Design review of a nanobody against a halobacterial DUF2267 protein

The target is a DUF2267 domain-containing protein from Halobacteria.

Target sequence: MTMLVDAVRRHAEYESDEEARDAVEAVLAALDRRIAKGEVQDLVEALPQKWEVPDREEVPEEATPLDQDEFVEYVAERAGVDRERAYDYVESVFGGMADVAPEEFDRAATQFSPDYERLLVDVDIEVSLE

Starting nanobody: EVQLVESGGGTVQPGGSLRLSCEVSGTNIPILGSGWDRQAPGKQRELVATIGLIGLKIYADSVKGRFAISRDKDKNTVYLEMNNLKPEDTAVYYCDVKTRDDVTGEIYHSWGQGTQVTVSS

Backbone model:
């Protein structure tokens, strides 16, 4: 079983597991704002370790149609990093989630607008239909 | 309205190969996923292969290792390379796509009219 933090760290340089964990939490909070909460919950439940969406009560029930730049800015503000570092956080966390939970992340990603394409890196994963 | 044009079907001998194409047109709506189903005479329609938004490929067990799905995002086209074809692959093959309405955000699933693939001795 590949842990999400290990997968995330393969996609970007992180100083520690703690920084990578903080990046995951910031991106989860941004996802909870941007996509349907049921899809975020399904994704979280598919991850190889227990994750909880931080501060869920503070996020509006209805998804906010953030564009890519607004999404990255939300992550920057939440994580306390500049926009360029937040971009690394988002790219690497998306990449890590795609690696460890490809079916759930693929479904969640369908809710993004097309401008998110630069944050989404294709996986080379094939599975058999049951 | 989304339109799907399948091509590449035909008749081949066992062990042969075919390449199916499905061009999606009629809109600039982003494609979220696409794939191929098939239906043989007297059988239920079954999933053959899909390719998702992030490139995740899913195959039916019966075709895995012989068929390869791919896409060209610039041409809005999905392909199915079918190798080592067997008589049991004989079917009408249907292209399908999922799209999102830019205004409503709703996801729509569309199918083509199908292309015949026949594998016979």
């Amino acid at each position: 079983m590949t842990m999400l933090v290990d997968a995330v760290r393969r996609h970007a340089e992180y100083e520690s597991d703690e920084e990578a964990r903080d990046a995951v939490e910031a991106v989860l909070a941004a996802l909870d704002r941007r996509i349907a909460k049921g899809e975020v919950q399904d994704l979280v439940e598919a991850l190889p370790q227990k994750w909880e969406v931080p501060d869920r009560e503070e996020v509006p029930e209805e998804a906010t149609p953030l564009d890519q730049d607004e999404f990255v800015e939300y992550v920057a503000e939440r994580a306390g990093v500049d926009r360029e570092r937040a971009y690394d956080y988002v790219e690497s966390v998306f990449g890590g989630m795609a690696d460890v939970a490809p079916e759930e992340f693929d479904r969640a990603a369908t809710q993004f607008s097309p401008d998110y394409e630069r944050l989404l890196v294709d996986v080379d994963i094939e599975v058999s239909l049951e | 309205e989304v339109q799907l044009v399948e091509s590449g079907g035909g008749t081949v001998q066992p062990g042969g190969s075919l390449r199916l194409s499905c061009e999606v047109s009629g809109t600039n709506i982003p494609i979220l996923g696409s794939g191929w189903d098939r239906q043989a005479p007297g059988k239920q329609r079954e999933l053959v292969a899909t390719i998702g938004l992030i490139g995740l490929k899913i195959y039916a067990d019966s075709v895995k290792g012989r068929f390869a799905i791919s896409r060209d995002k610039d041409k809005n086209t999905v392909y199915l390379e079918m190798n080592n074809l067997k008589p049991e692959d004989t079917a009408v093959y249907y292209c399908d796509v999922k799209t999102r309405d830019d205004v409503t955000g709703e996801i729509y699933h569309s199918w083509g009219q199908g292309t015949q693939v026949t594998v016979s001795s």

The site has a helical part, running from target Ala98 to Glu117, and a loop that leads into a strand at Ile125 to Ser128. The nanobody's CDR2 lies against the helical part and pairs with the strand through backbone hydrogen bonds, while CDR1 and CDR3 reach target Thr110 and Pro114. Numbering is sequential along each chain and follows no antibody scheme.

All structures and effects on binding described here are computed, not measured. Each variant is made from the template, meaning the best design so far.

With L56S in CDR2, predicted binding is much weaker. Binder Leu56 rests against target Pro102, Glu103 and Ile125, bridging helix and strand. Serine is probably too small and polar to fill that space, although the variant has no reliable modelled pose to confirm this.

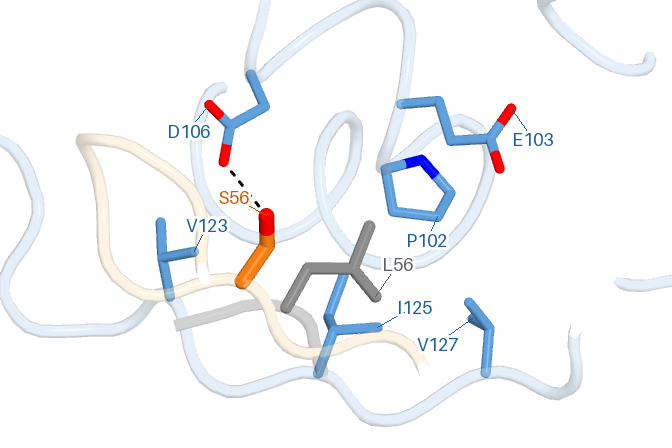
L56S near target Pro102, Glu103 and Ile125, with the old side chain in gray, the new one in orange and target residues in blue. Dashes in these pictures mark polar contacts in a single prediction; the text goes by what most predictions agree on, which may be fewer bonds.

L53F, also in CDR2, is computed to be unfavorable. Binder Leu53 touches target Ala109 and Thr110, and its backbone hydrogen-bonds to Asp106. Phenylalanine keeps the hydrophobic character, so the trouble may be fitting a larger, rigid ring against the helix. Its placement is uncertain.

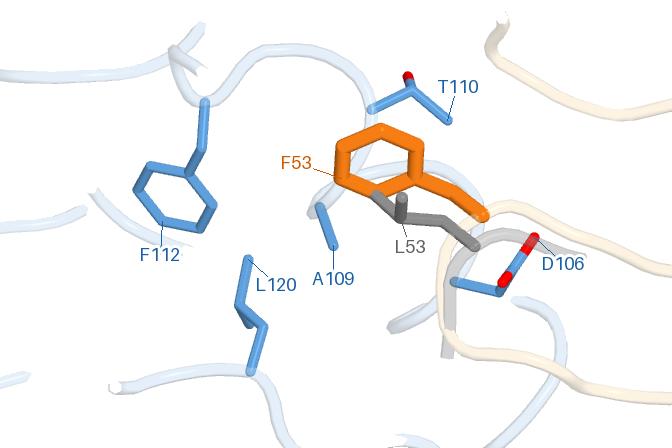
L53F beside target Asp106, Ala109 and Thr110.

Predicted affinity decreases sharply with L56Q, and no dependable complex emerges. Glutamine has the length that serine lacks, yet it too is a poor substitute for leucine. Together the results suggest that the patch around target Pro102 and Ile125 needs a nonpolar partner.

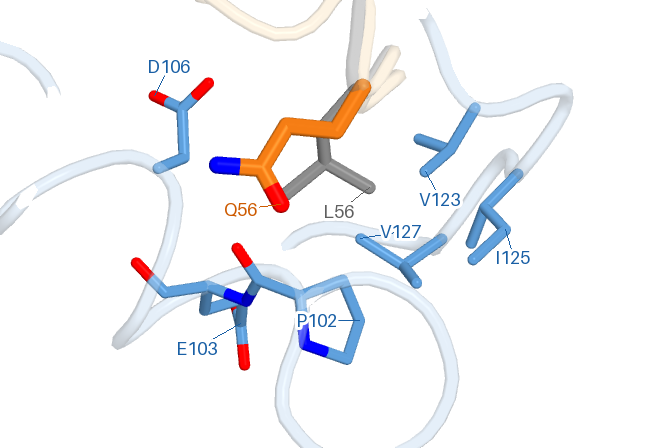
L56Q laid onto the template's pose, near target Pro102, Glu103 and Ile125.

G52K in CDR2 is predicted to be very harmful. Binder Gly52 only grazes target Asp106. A lysine might in principle pair with that carboxylate, but the prediction settles on no clear binding mode. A long, charged side chain may be hard to accommodate here.

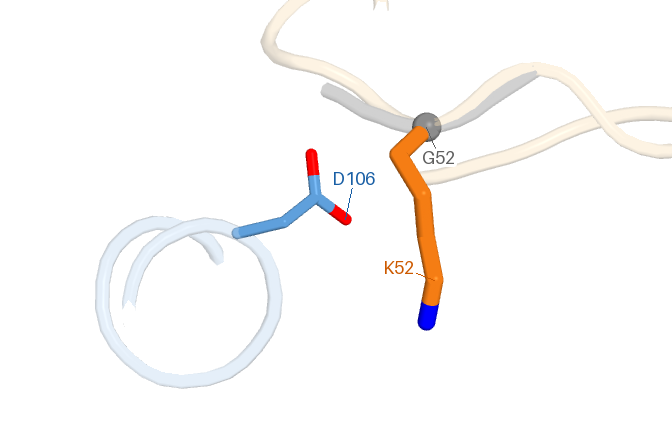
G52K superimposed on the template's pose, beside target Asp106.

For Y59I, predicted binding is stronger, and this variant becomes the template. Like the tyrosine, binder Ile59 lies against target Glu126 and makes backbone hydrogen bonds with Val127 and Leu129. A hydrogen bond from binder Lys64 to target Ser128 disappears, so the contacts do not explain the gain. One possibility is that β-branched isoleucine favors the extended shape needed for strand pairing.

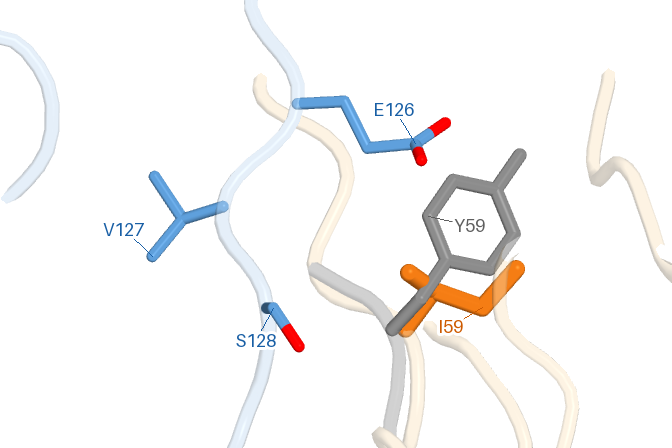
Y59I alongside target Glu126, Val127 and Ser128.

The predicted effect of K57F is strongly negative. Binder Lys57 pairs through its backbone with target Ile125 and Val127 and lies against Glu126. Phenylalanine offers the same backbone groups, but the variant cannot be placed with confidence. Losing a positive charge beside the glutamate is a plausible cause.

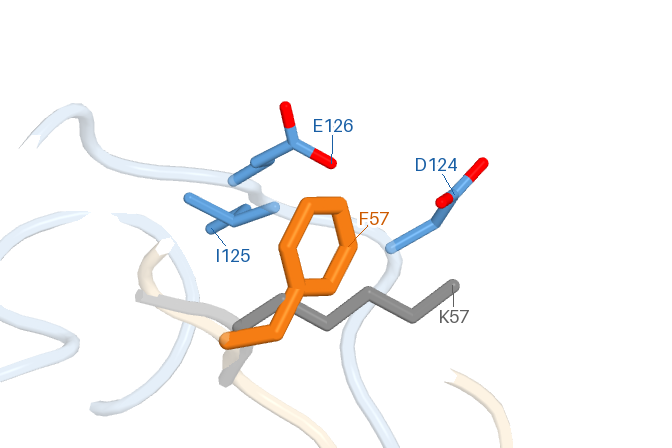
K57F laid onto the template's pose, near target Asp124, Ile125 and Glu126.

L32W in CDR1 decreases predicted affinity. Both side chains contact target Thr110. Elsewhere, binder Ile54 gains contact with target Pro102, and binder Arg100 shifts its hydrogen bond from the backbone of target Thr110 to that of Phe112. The bulky indole finds no new partner and may nudge its neighbors.

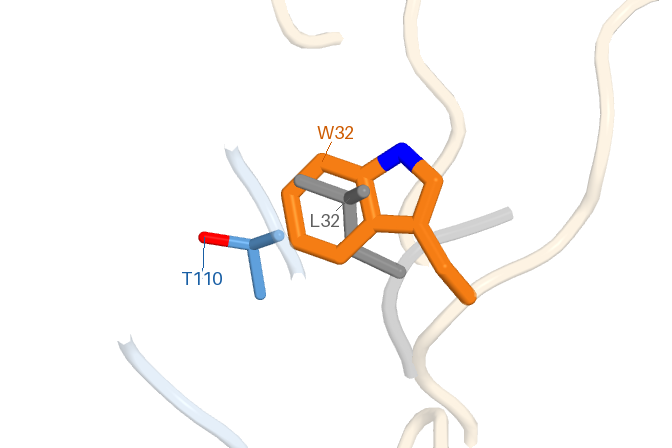
L32W next to target Thr110.

I107V in CDR3 is predicted to be harmless but brings no gain, so the template keeps isoleucine. Neither side chain makes lasting contact with the target, which fits the indifference to one methyl group.

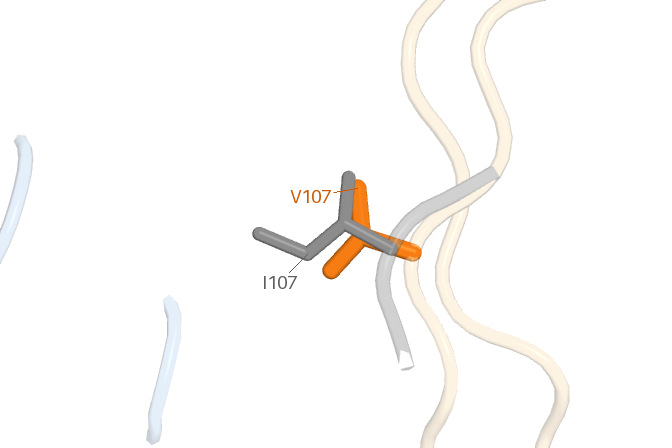
I107V, with no target residue close enough to be drawn.

L53T is computed to be highly unfavorable and leaves the pose unresolved. Threonine is shorter and more polar than leucine, and probably cannot cover target Ala109 and Thr110 as well. Taken with the phenylalanine result, this points to a need for both the shape and the hydrophobicity of leucine.

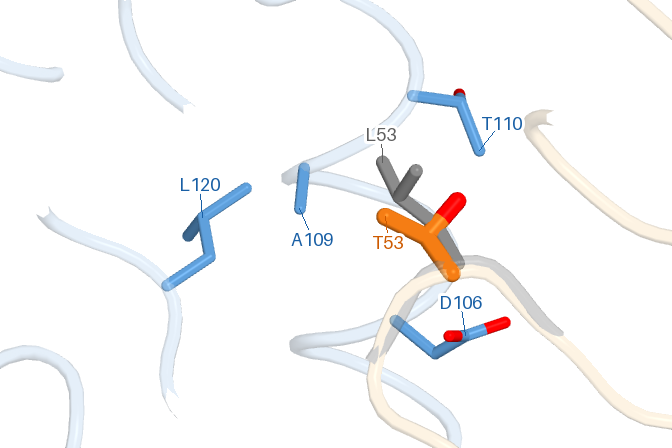
L53T overlaid on the template's pose, near target Asp106, Ala109, Thr110 and Leu120.

With N28F+P30F in CDR1, predicted affinity increases, and both mutations enter the template. Binder residue 28 has no stable target contact before or after, while Phe30 takes over the proline's contact with target Pro114. Binder Arg100 trades its hydrogen bond to target Thr110 for one to the Phe112 backbone. Aromatic rings often stack well on proline, but this variant cannot apportion credit between the mutations.

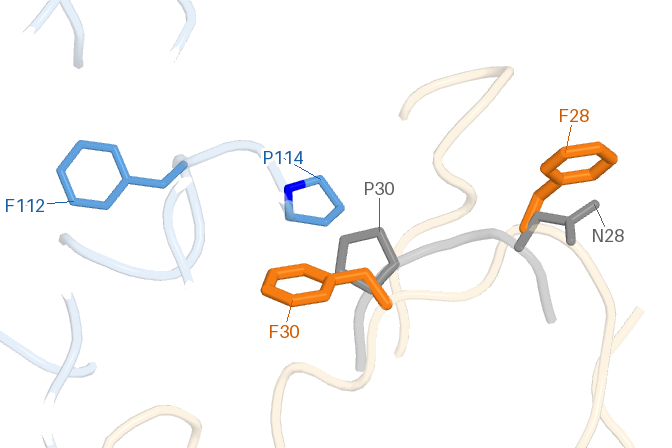
N28F+P30F with target Phe112 and Pro114.

G55R+I59Y makes predicted binding far weaker, with no trustworthy pose. Binder Gly55 sits just within reach of target Asp106, Asp122, Val123 and Ile125, where arginine may lack room despite the nearby acids. I59Y also undoes an earlier gain along the target strand, so the arginine's own share is unknown.

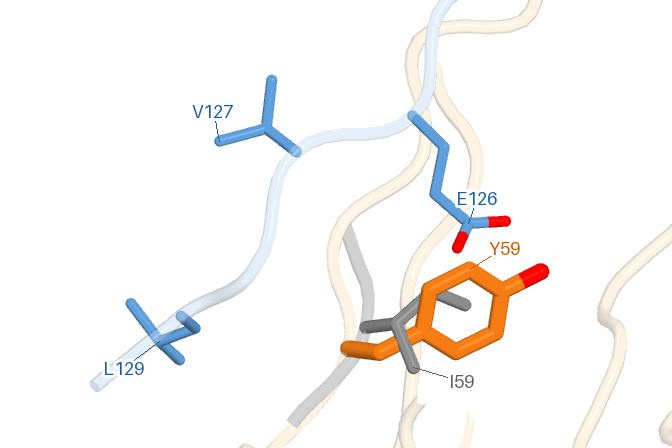
I59Y laid onto the template's pose, beside target Glu126, Val127 and Leu129.

L32W+I54A has a large negative predicted effect, and the binding mode becomes uncertain. Binder Ile54 nestles among target Ala98, Pro102, Phe105, Asp106 and Val123, with its backbone hydrogen-bonded to the last two. Alanine would presumably leave this mostly nonpolar pocket underfilled. However, L32W is unfavorable alone, so the loss cannot be assigned wholly to I54A.

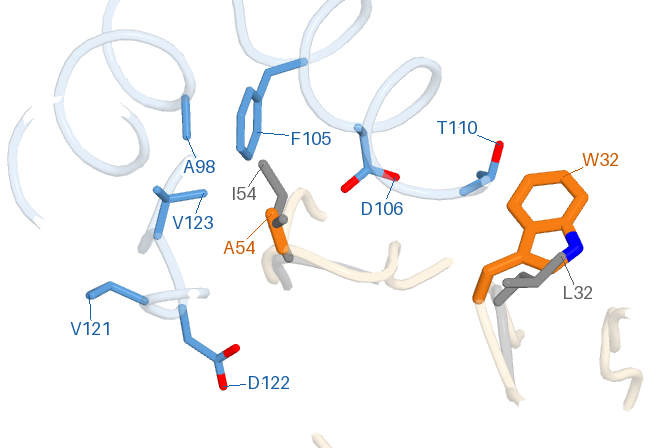
L32W+I54A among target Ala98, Phe105, Asp106, Thr110 and Val123.

F30V is predicted to be harmful. Valine still touches target Pro114, but probably covers it less well than a flat ring does. Because binder Phe28 stays in place, this comparison shows that position 30 matters to the prediction in its own right.

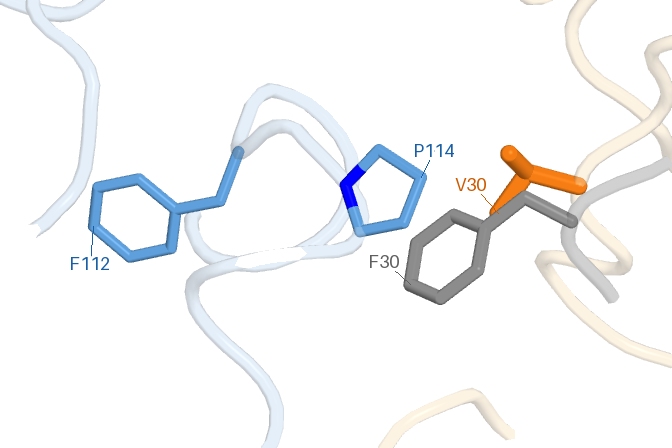
F30V near target Phe112 and Pro114.

Predicted affinity falls steeply with L53E. In the template, binder Leu53 contacts target Leu120 as well as Ala109 and Thr110. The variant has no well-defined pose, but glutamate would bring a charge onto this largely nonpolar patch, where target Asp106 and Glu117 could also repel it.

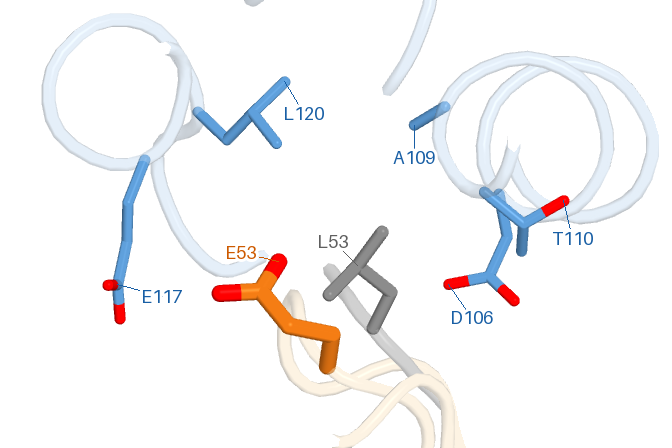
L53E superimposed on the template's pose, near target Asp106, Ala109, Glu117 and Leu120.

R100G in CDR3 leaves predicted binding about the same and is not carried forward. The arginine's hydrogen bonds to the backbone of target Thr110 and Phe112 vanish, while binder Phe30 gains contact with target Ser113. Either those bonds contribute little, as is common for exposed polar contacts, or the new contact offsets them.

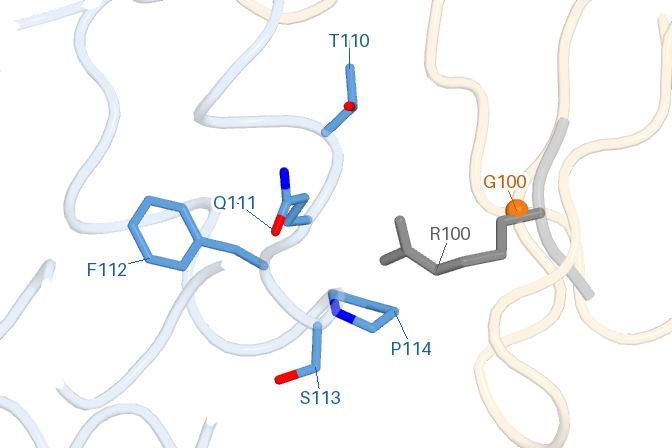
R100G with target Thr110, Phe112 and Ser113.

F30H is computed to be neutral, and phenylalanine stays in the template. Histidine maintains the contact with target Pro114. Since it matches phenylalanine where valine falls short, a flat ring seems to count for more here than hydrophobicity alone.

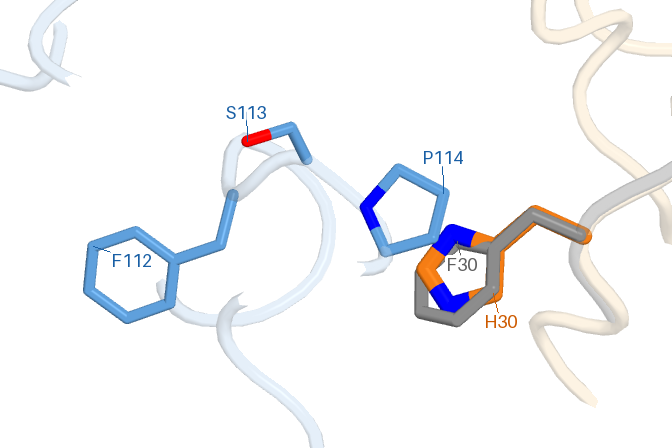
F30H beside target Phe112, Ser113 and Pro114.

G52L is predicted to be helpful and joins the template. Leucine turns the glycine's marginal approach to target Asp106 into a packing contact, and binder Phe30 now also reaches target Ser113 and Glu117. There is evidently room for a side chain, so the loss with lysine on the starting design more likely reflects charge or shape than a need for glycine.

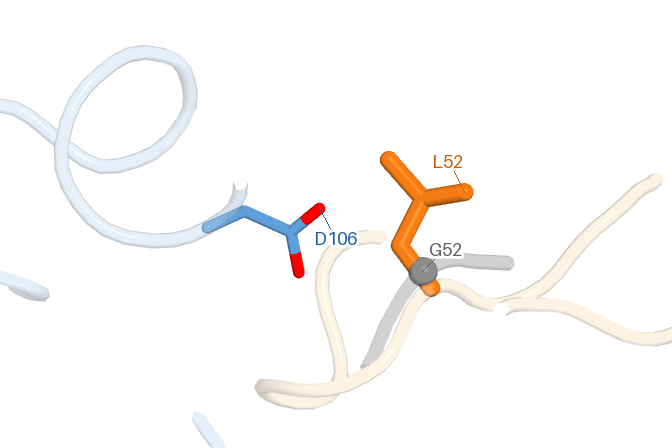
G52L next to target Asp106.

With I59L+R100L, predicted binding is much weaker, and the complex is no longer reliably modelled. I59L removes β-branching from a residue paired with target Val127 and Leu129, while R100L removes the hydrogen bonds to target Thr110 and Phe112. The neutral R100G result casts suspicion on I59L, but leucine at binder position 100 could carry a cost that glycine does not.

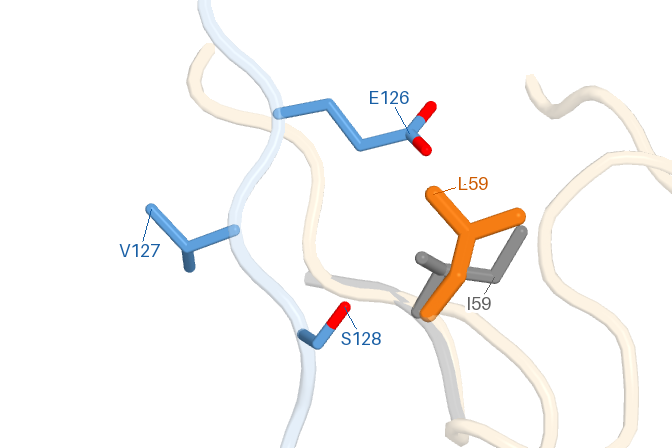
I59L laid onto the template's pose, alongside target Glu126, Val127 and Ser128.

The best design overall carries N28F+P30F+G52L+Y59I. Its predicted binding is much stronger than that of the starting nanobody, and its interface is modelled with confidence.

Final sequence: EVQLVESGGGTVQPGGSLRLSCEVSGTFIFILGSGWDRQAPGKQRELVATILLIGLKIIADSVKGRFAISRDKDKNTVYLEMNNLKPEDTAVYYCDVKTRDDVTGEIYHSWGQGTQVTVSS

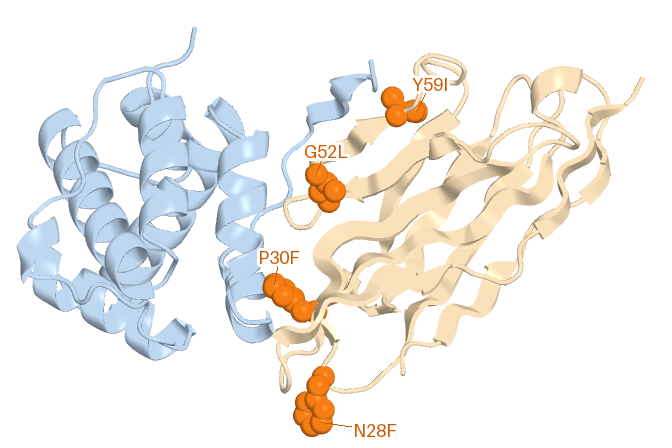
The whole final complex, with the target in pale blue, the binder in pale orange and the side chains of N28F+P30F+G52L+Y59I as orange spheres.

The predictions favor a binder whose CDR2 carries the interface, presenting aliphatic side chains to the target helix and pairing its backbone with the target strand. On the helical side, that means leucine at binder position 52 against target Asp106, at 53 against Ala109, Thr110 and Leu120, and at 56 between Pro102 and Ile125. Binder Ile54, in the pocket by target Phe105 and Val123, and the adjacent Gly55 are best retained, although neither is tested alone. Along the strand, the predictions prefer lysine to phenylalanine at binder position 57 and isoleucine to tyrosine at 59, both beside target Glu126.

Outside CDR2, they favor a ring, phenylalanine or histidine, at binder position 30 over target Pro114, and leucine rather than tryptophan at 32. Framework Arg71 and Lys73 form modelled salt bridges with target Asp122, whose value is untested. CDR3 looks more forgiving, accepting glycine at 100 and valine at 107. The main things to avoid are polar or charged replacements for the CDR2 leucines, even a lysine next to a target acid, and bulky aromatic residues at binder positions 32, 53 and 57.